Mutating an antibody Fv against a Neglectibacter metal-dependent transcriptional regulator

The target is a metal-dependent transcriptional regulator from Neglectibacter: MDLLQAGGGNLDKEGFYTLKGYTMMEHGLITSSMEDYLEMICRMSEQSKVVRISSLAQALHVKPPSASKMAGNLRAQELIEFPRYGYITLTPMGKKLGEYLVQRHETIGRLLCLINGTQDELEEVEKIEHFLSPRTVLNIRKFLEQQEKK

The starting Fv, numbered sequentially along its heavy (H:) and light (L:) chains, is: VH: EVQLVQSGAEVKKPGESLKISCKGSGYPSSTLVVGWVRQMPGKGLEWMGDIYITYNLITYSEKFKVQVTISADKSISTAYLQWSSLKASDTAMYYCARIIRPLSSPSILPMAYWGQGTLVTVSS VL: DIVMTQTPLSLSVTPGQPASISCRSSQSLVDDWGDSALHWYLQKPGQSPQLLIYKASDRASGVPDRFSGSGSGTDFTLKISRVEAEDVGVYYCSQTLQPPITFGQGTKVEIK

All structures and binding outcomes here are computational predictions, and none has been measured.

The first candidate carries H:Ser29→His and H:Thr31→Asp in CDR-H1, and it ranks worse than the starting design, which remains the template. H:Thr31 packs against target Glu106 and hydrogen bonds to it. Aspartate gains a salt bridge to target Arg43 but puts a negative charge beside Glu106, probably a poor trade. Position 29 makes little contact with either side chain.

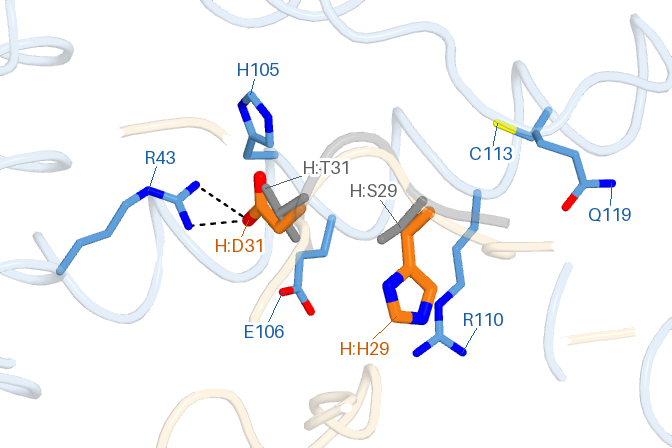
H:Ser29→His and H:Thr31→Asp, with old side chains in gray, new ones in orange and target residues, including Arg43 and Glu106, in blue. These views use one predicted model apiece and draw its polar contacts as dashes; a bond that most other predictions lack is treated as absent in the text.

Pairing H:Tyr27→Asn in CDR-H1 with H:Arg101→Gln in CDR-H3 is expected to hurt badly. The complex cannot be modelled reliably, so we have only the old contacts to go on. H:Tyr27 just grazes target Gln119, whereas H:Arg101 forms a salt bridge with target Glu46 and lies against Val102. Losing that bridge is a plausible cause, though the two mutations cannot be separated.

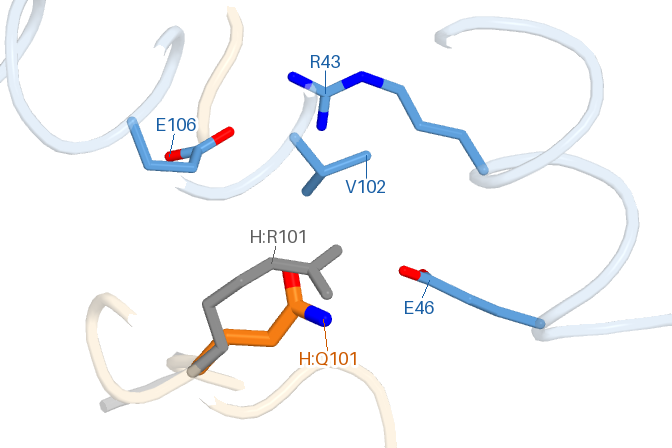
H:Arg101→Gln, superimposed on the template's pose, near target Arg43, Glu46, Val102 and Glu106.

With H:Ser30→Gly in CDR-H1 and H:Tyr52→Phe in CDR-H2, the candidate ranks far worse, and its placement on the target is uncertain. In the template, the serine hydrogen bonds to target His105 and the tyrosine rests on Arg43. Each mutation removes a hydroxyl, and glycine also loosens the backbone, so lost polar contacts or a floppier loop could be responsible.

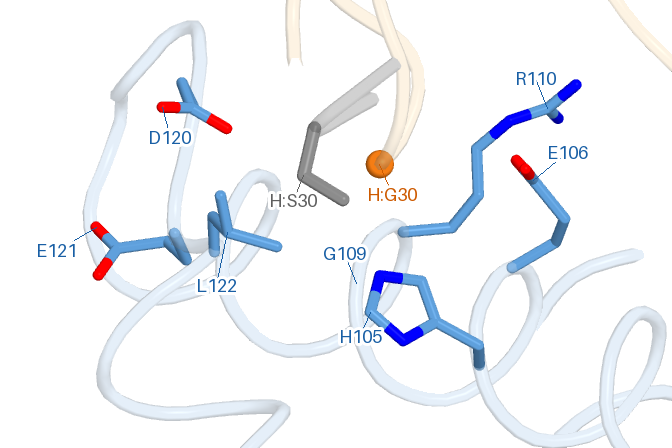
H:Ser30→Gly amid target His105, Glu106, Asp120 and Leu122.

H:Ser104→Asp in CDR-H3 and L:Asp32→Ser in CDR-L1 together improve the modelled interface, and both enter the template. L:Asp32 has a salt bridge to target Lys95 but sits close to Glu99. Serine hydrogen bonds to that glutamate and packs against Lys95 and Lys96, so relief of repulsion may outweigh the lost bridge. H:Asp104 keeps the contact with target Arg141, while bringing its charge near Glu145.

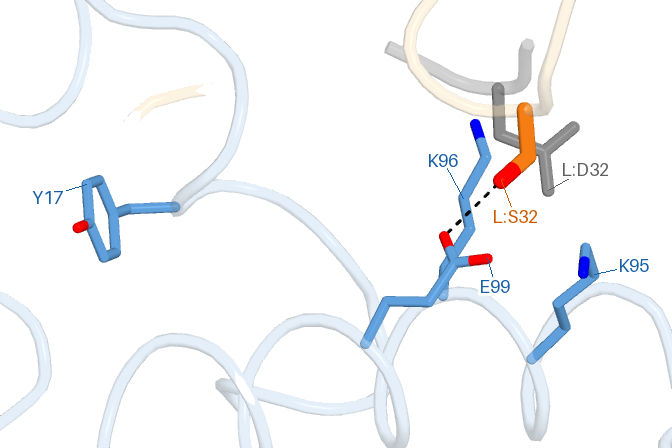
L:Asp32→Ser beside target Tyr17, Lys95, Lys96 and Glu99.

The combination of H:Tyr55→Arg in CDR-H2 and H:Ser107→Met in CDR-H3 is predicted to destabilize the complex severely. No dependable structure emerges. The tyrosine lies against target Met40 and Arg43 and hydrogen bonds to His105, so arginine would remove a ring and bring positive charge toward Arg43. H:Ser107 only skims target Glu99, although the bulk of methionine could also contribute.

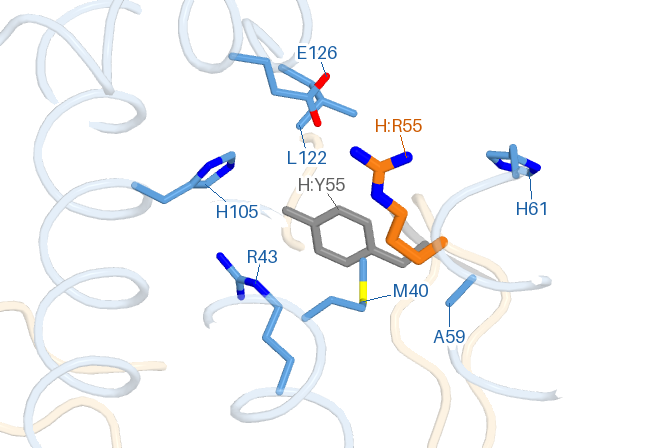
H:Tyr55→Arg, overlaid on the template's pose, with target Met40, Arg43 and His105.

Two CDR-H2 mutations, H:Tyr55→Trp and H:Thr59→Gln, leave the ranking about the same and are not kept. Tryptophan still covers target Met40 and Arg43, and it packs against His105 in place of the hydrogen bond. Glutamine meets target Gln47 much as threonine does. Position 55 thus seems to tolerate another aromatic ring.

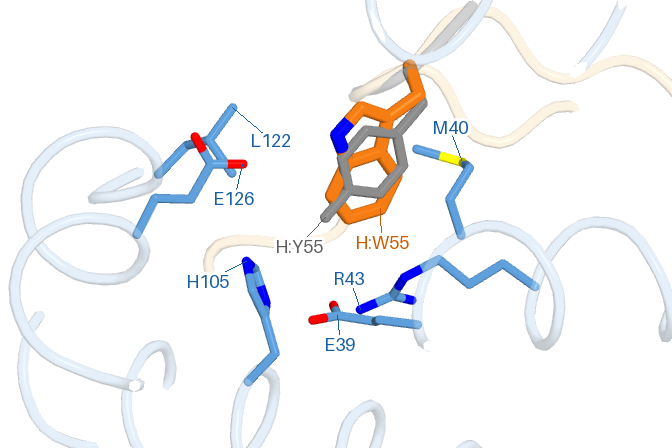
H:Tyr55→Trp among target Met40, Arg43, His105 and Leu122.

When H:Gly26→Arg in CDR-H1 accompanies H:Leu103→Phe in CDR-H3, the modelled interface deteriorates sharply. The leucine nestles among target Glu106, Thr107, Arg110, Arg141 and Leu144. Phenylalanine keeps the backbone hydrogen bond to target Gln103 but gives up Glu106 and Thr107 and reaches Glu148, suggesting that the rigid ring fits poorly between these helices. Position 26 hardly reaches target Gln119 before or after, though that does not clear the arginine of blame.

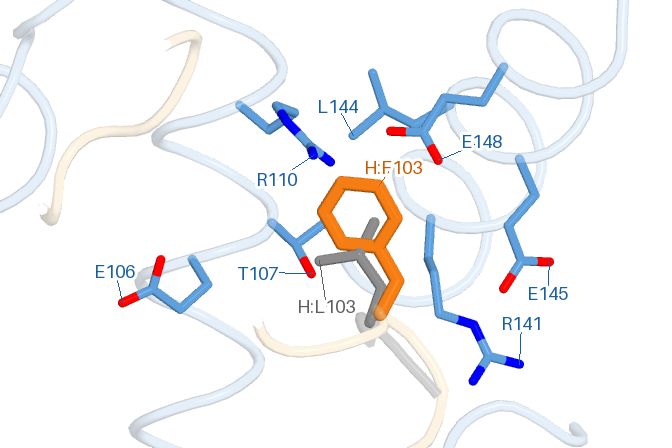
H:Leu103→Phe with target Glu106, Thr107, Arg110, Arg141, Leu144 and Glu148.

A candidate with H:Thr54→Val in CDR-H2 and L:Ser32→Lys in CDR-L1 ranks far worse and has no convincing binding mode. Lysine replaces the serine that hydrogen bonds to target Glu99, and it would add positive charge beside Lys95 and Lys96. Valine ought to suit target Leu122, which H:Thr54 contacts, so the old contacts do not explain any cost there.

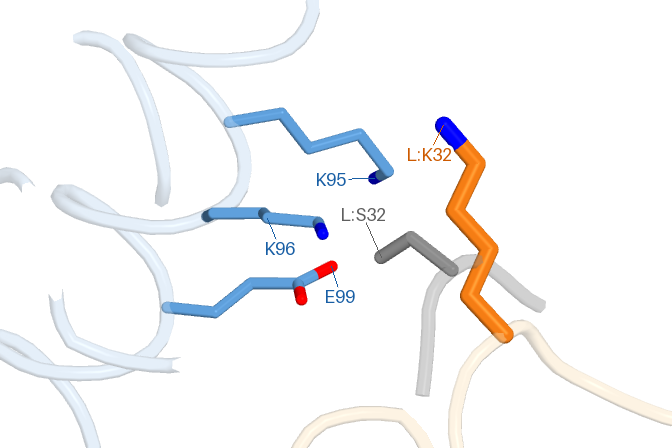
L:Ser32→Lys near target Lys95, Lys96 and Glu99.

Introducing H:Tyr55→Asp with L:Trp33→Met in CDR-L1 is expected to hurt greatly. The geometry is unreliable here too, but two aromatic side chains are gone: the tyrosine over target Met40 and Arg43, and the tryptophan that leans on target Phe16 and hydrogen bonds to Glu99. Methionine cannot donate that bond, and any attraction between aspartate and Arg43 apparently fails to compensate.

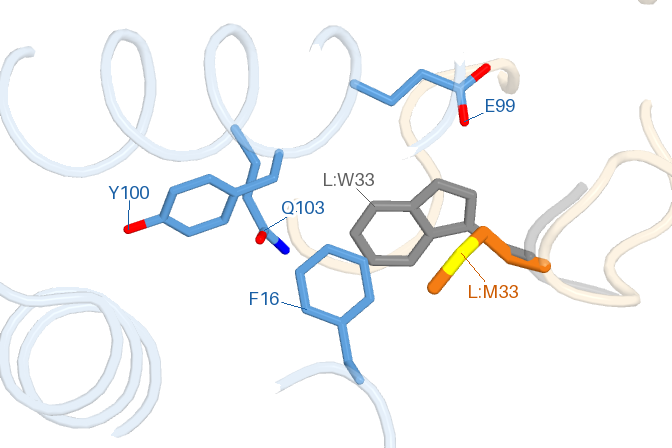
L:Trp33→Met, placed on the template's pose, with target Phe16, Glu99, Tyr100 and Gln103.

H:Ser30→Glu in CDR-H1 plus H:Ser107→Ala in CDR-H3 is predicted to stabilize the complex, and this candidate becomes the template. H:Ser30 makes only glancing contacts by this stage, whereas the longer glutamate packs against target Asp120 and Leu122. That reach may offset both the like charge of Asp120 and the loss of the hydrogen bond from H:Tyr55 to target His105. Position 107 stays at the fringe of target Glu99. Elsewhere, H:Thr59 gains a hydrogen bond to the target backbone at Gln47, and L:Trp33 meets target Tyr100.

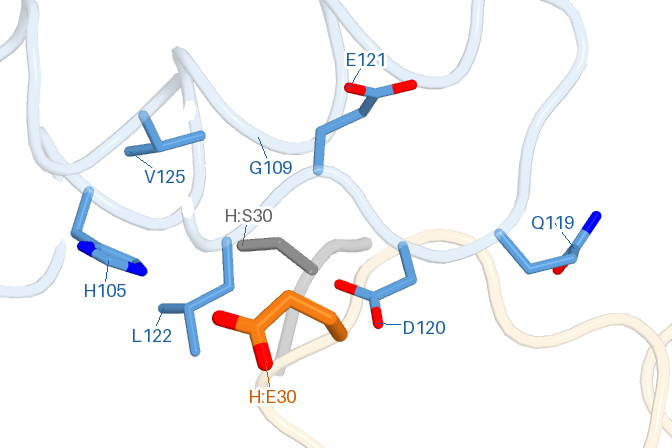
H:Ser30→Glu alongside target His105, Asp120, Glu121 and Leu122.

With H:Tyr52→Lys in CDR-H2 and L:Ser32→Lys, the modelled interface deteriorates. In the current template, H:Tyr52 hydrogen bonds to target Arg43 and Glu46 and packs against Arg43 and Gln47. Lysine makes a salt bridge to Glu46 but loses the ring and the bond to Arg43. L:Lys32 lies against target Lys95 and Lys96. Both new charges therefore have basic neighbours, which may cost more than the bridge provides.

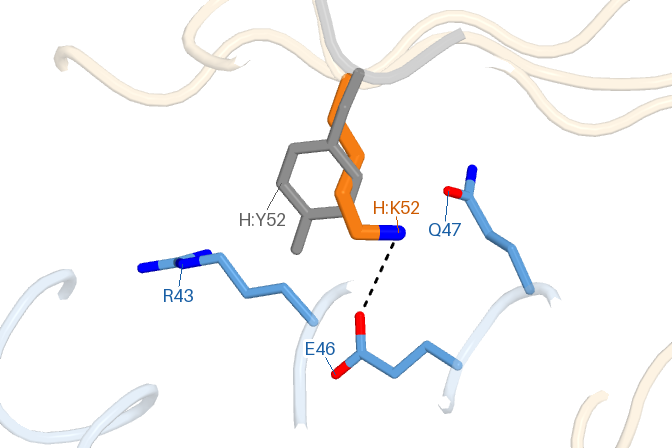
H:Tyr52→Lys facing target Arg43, Glu46 and Gln47.

The candidate bearing H:Pro28→Thr in CDR-H1 and H:Asp50→Thr in CDR-H2 ranks better, and both mutations are carried forward. Proline scarcely contacts the target, while H:Thr28 makes a backbone hydrogen bond to target Arg110, perhaps because the loop is less constrained. H:Thr50 packs against target Gln47 and hydrogen bonds to it, restoring contacts that the aspartate makes in the starting design but has since lost. H:Glu30 and H:Tyr55 also gain hydrogen bonds to target His105, so the benefit may be spread across both loops.

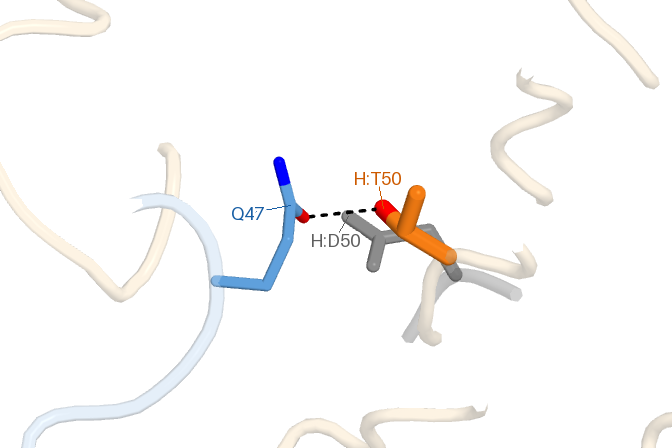
H:Asp50→Thr next to target Gln47.

H:Ser29→Ala and the reversion H:Asp104→Ser make essentially no difference to the ranking, so the template stands. Alanine gives up a hydrogen bond to target Glu106, but the backbone of H:Thr31 picks one up. Either residue at 104 rests on target Arg141. This hints that L:Asp32→Ser supplies the earlier gain it shares with H:Ser104→Asp, although neither is tested alone.

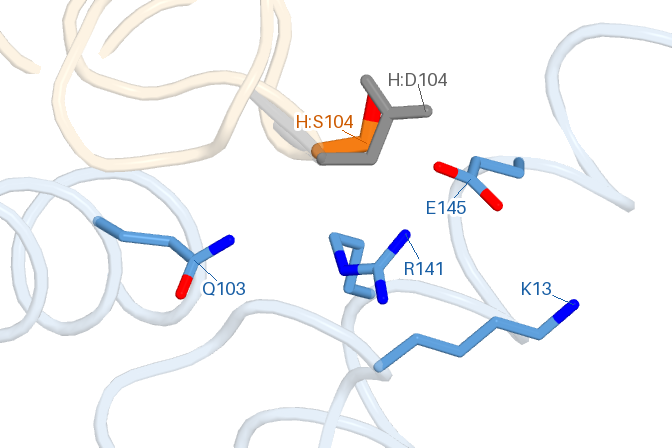
H:Asp104→Ser with target Lys13, Gln103, Arg141 and Glu145.

Together, H:Tyr27→Ser in CDR-H1 and H:Leu109→Asn in CDR-H3 are predicted to destabilize the complex. The tyrosine now lies along the target loop from Gly117 to Gln119 and hydrogen bonds to the Gly117 backbone, while serine only brushes Gln119. Asparagine likewise loses most of the leucine's contact with target Glu46. Reduced packing at either site could account for the result.

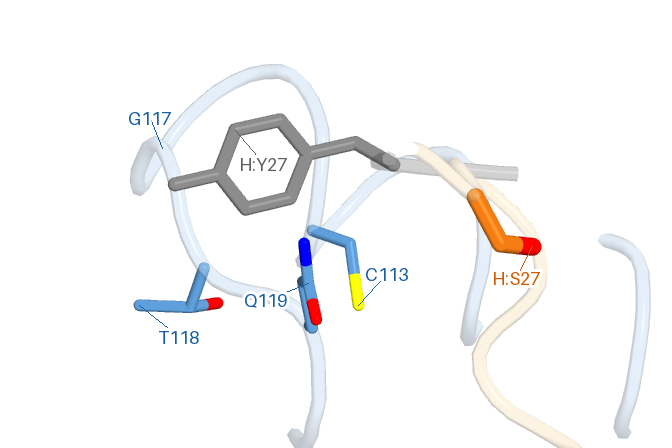
H:Tyr27→Ser by target Cys113, Gly117, Thr118 and Gln119.

Combining H:Thr50→Asn with H:Leu103→Glu gives a candidate that ranks far worse. Asparagine still touches target Gln47 but lacks the hydrogen bond. Glutamate forms a salt bridge with target Arg110, yet it abandons the packing against Glu106, Arg141 and Leu144 and approaches the acidic Glu145 and Glu148. Taken with the phenylalanine result, this suggests that the site prefers an aliphatic side chain despite its charged rim.

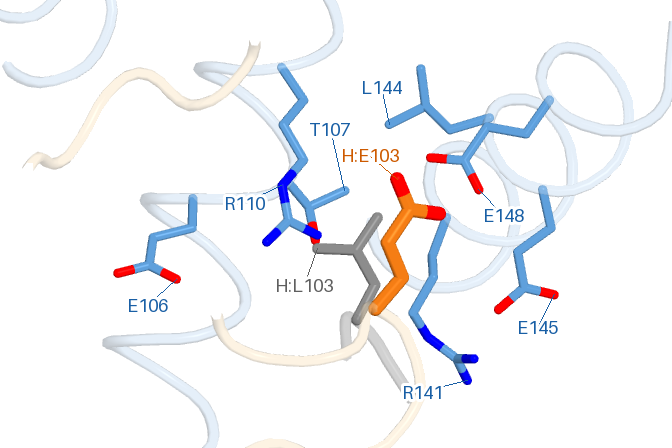
H:Leu103→Glu among target Arg110, Arg141, Leu144, Glu145 and Glu148.

The best design overall ranks far better than the start and has a confidently predicted interface. It carries H:Pro28→Thr, H:Ser30→Glu, H:Asp50→Thr, H:Ser104→Asp, H:Ser107→Ala and L:Asp32→Ser.

Its sequence is: VH: EVQLVQSGAEVKKPGESLKISCKGSGYTSETLVVGWVRQMPGKGLEWMGTIYITYNLITYSEKFKVQVTISADKSISTAYLQWSSLKASDTAMYYCARIIRPLDSPAILPMAYWGQGTLVTVSS VL: DIVMTQTPLSLSVTPGQPASISCRSSQSLVDSWGDSALHWYLQKPGQSPQLLIYKASDRASGVPDRFSGSGSGTDFTLKISRVEAEDVGVYYCSQTLQPPITFGQGTKVEIK

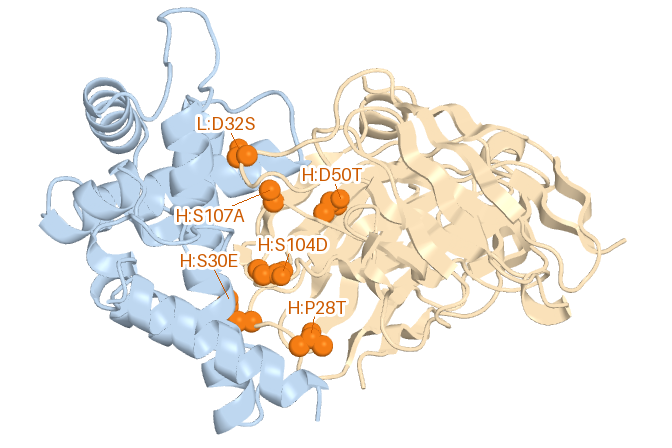
The final complex, with the target in pale blue, the Fv in pale orange and the mutated side chains as orange spheres.

The predictions favor a binder that keeps its large packing residues and adjusts the polar ones around them, though paired mutations make each preference an inference. In CDR-H3, that means leucine at H:103 against target Arg110, Arg141 and Leu144, with H:Arg101 and H:Leu109 at target Glu46. Aromatic side chains are favored at H:27 along the target's Gly117 loop, at H:52 and H:55 around target Arg43, and at L:33 by target Phe16 and Glu99. Either tyrosine or tryptophan appears acceptable at H:55.

Around these, the models favor small, neutral polar residues: threonine at H:28 near target Arg110, threonine at H:50 for target Gln47, and serine at L:32, where target lysines and a glutamate crowd together. Glutamate at H:30 is favored too, apparently for its reach to target His105 and Leu122, so a nearby like charge can be tolerated. The predictions argue against stripping out aromatic rings, putting a ring or a charge at H:103, and adding positive charge beside target Arg43 or Lys95. On a surface with such mixed charges, a new salt bridge is not expected to help when it costs existing packing or hydrogen bonds.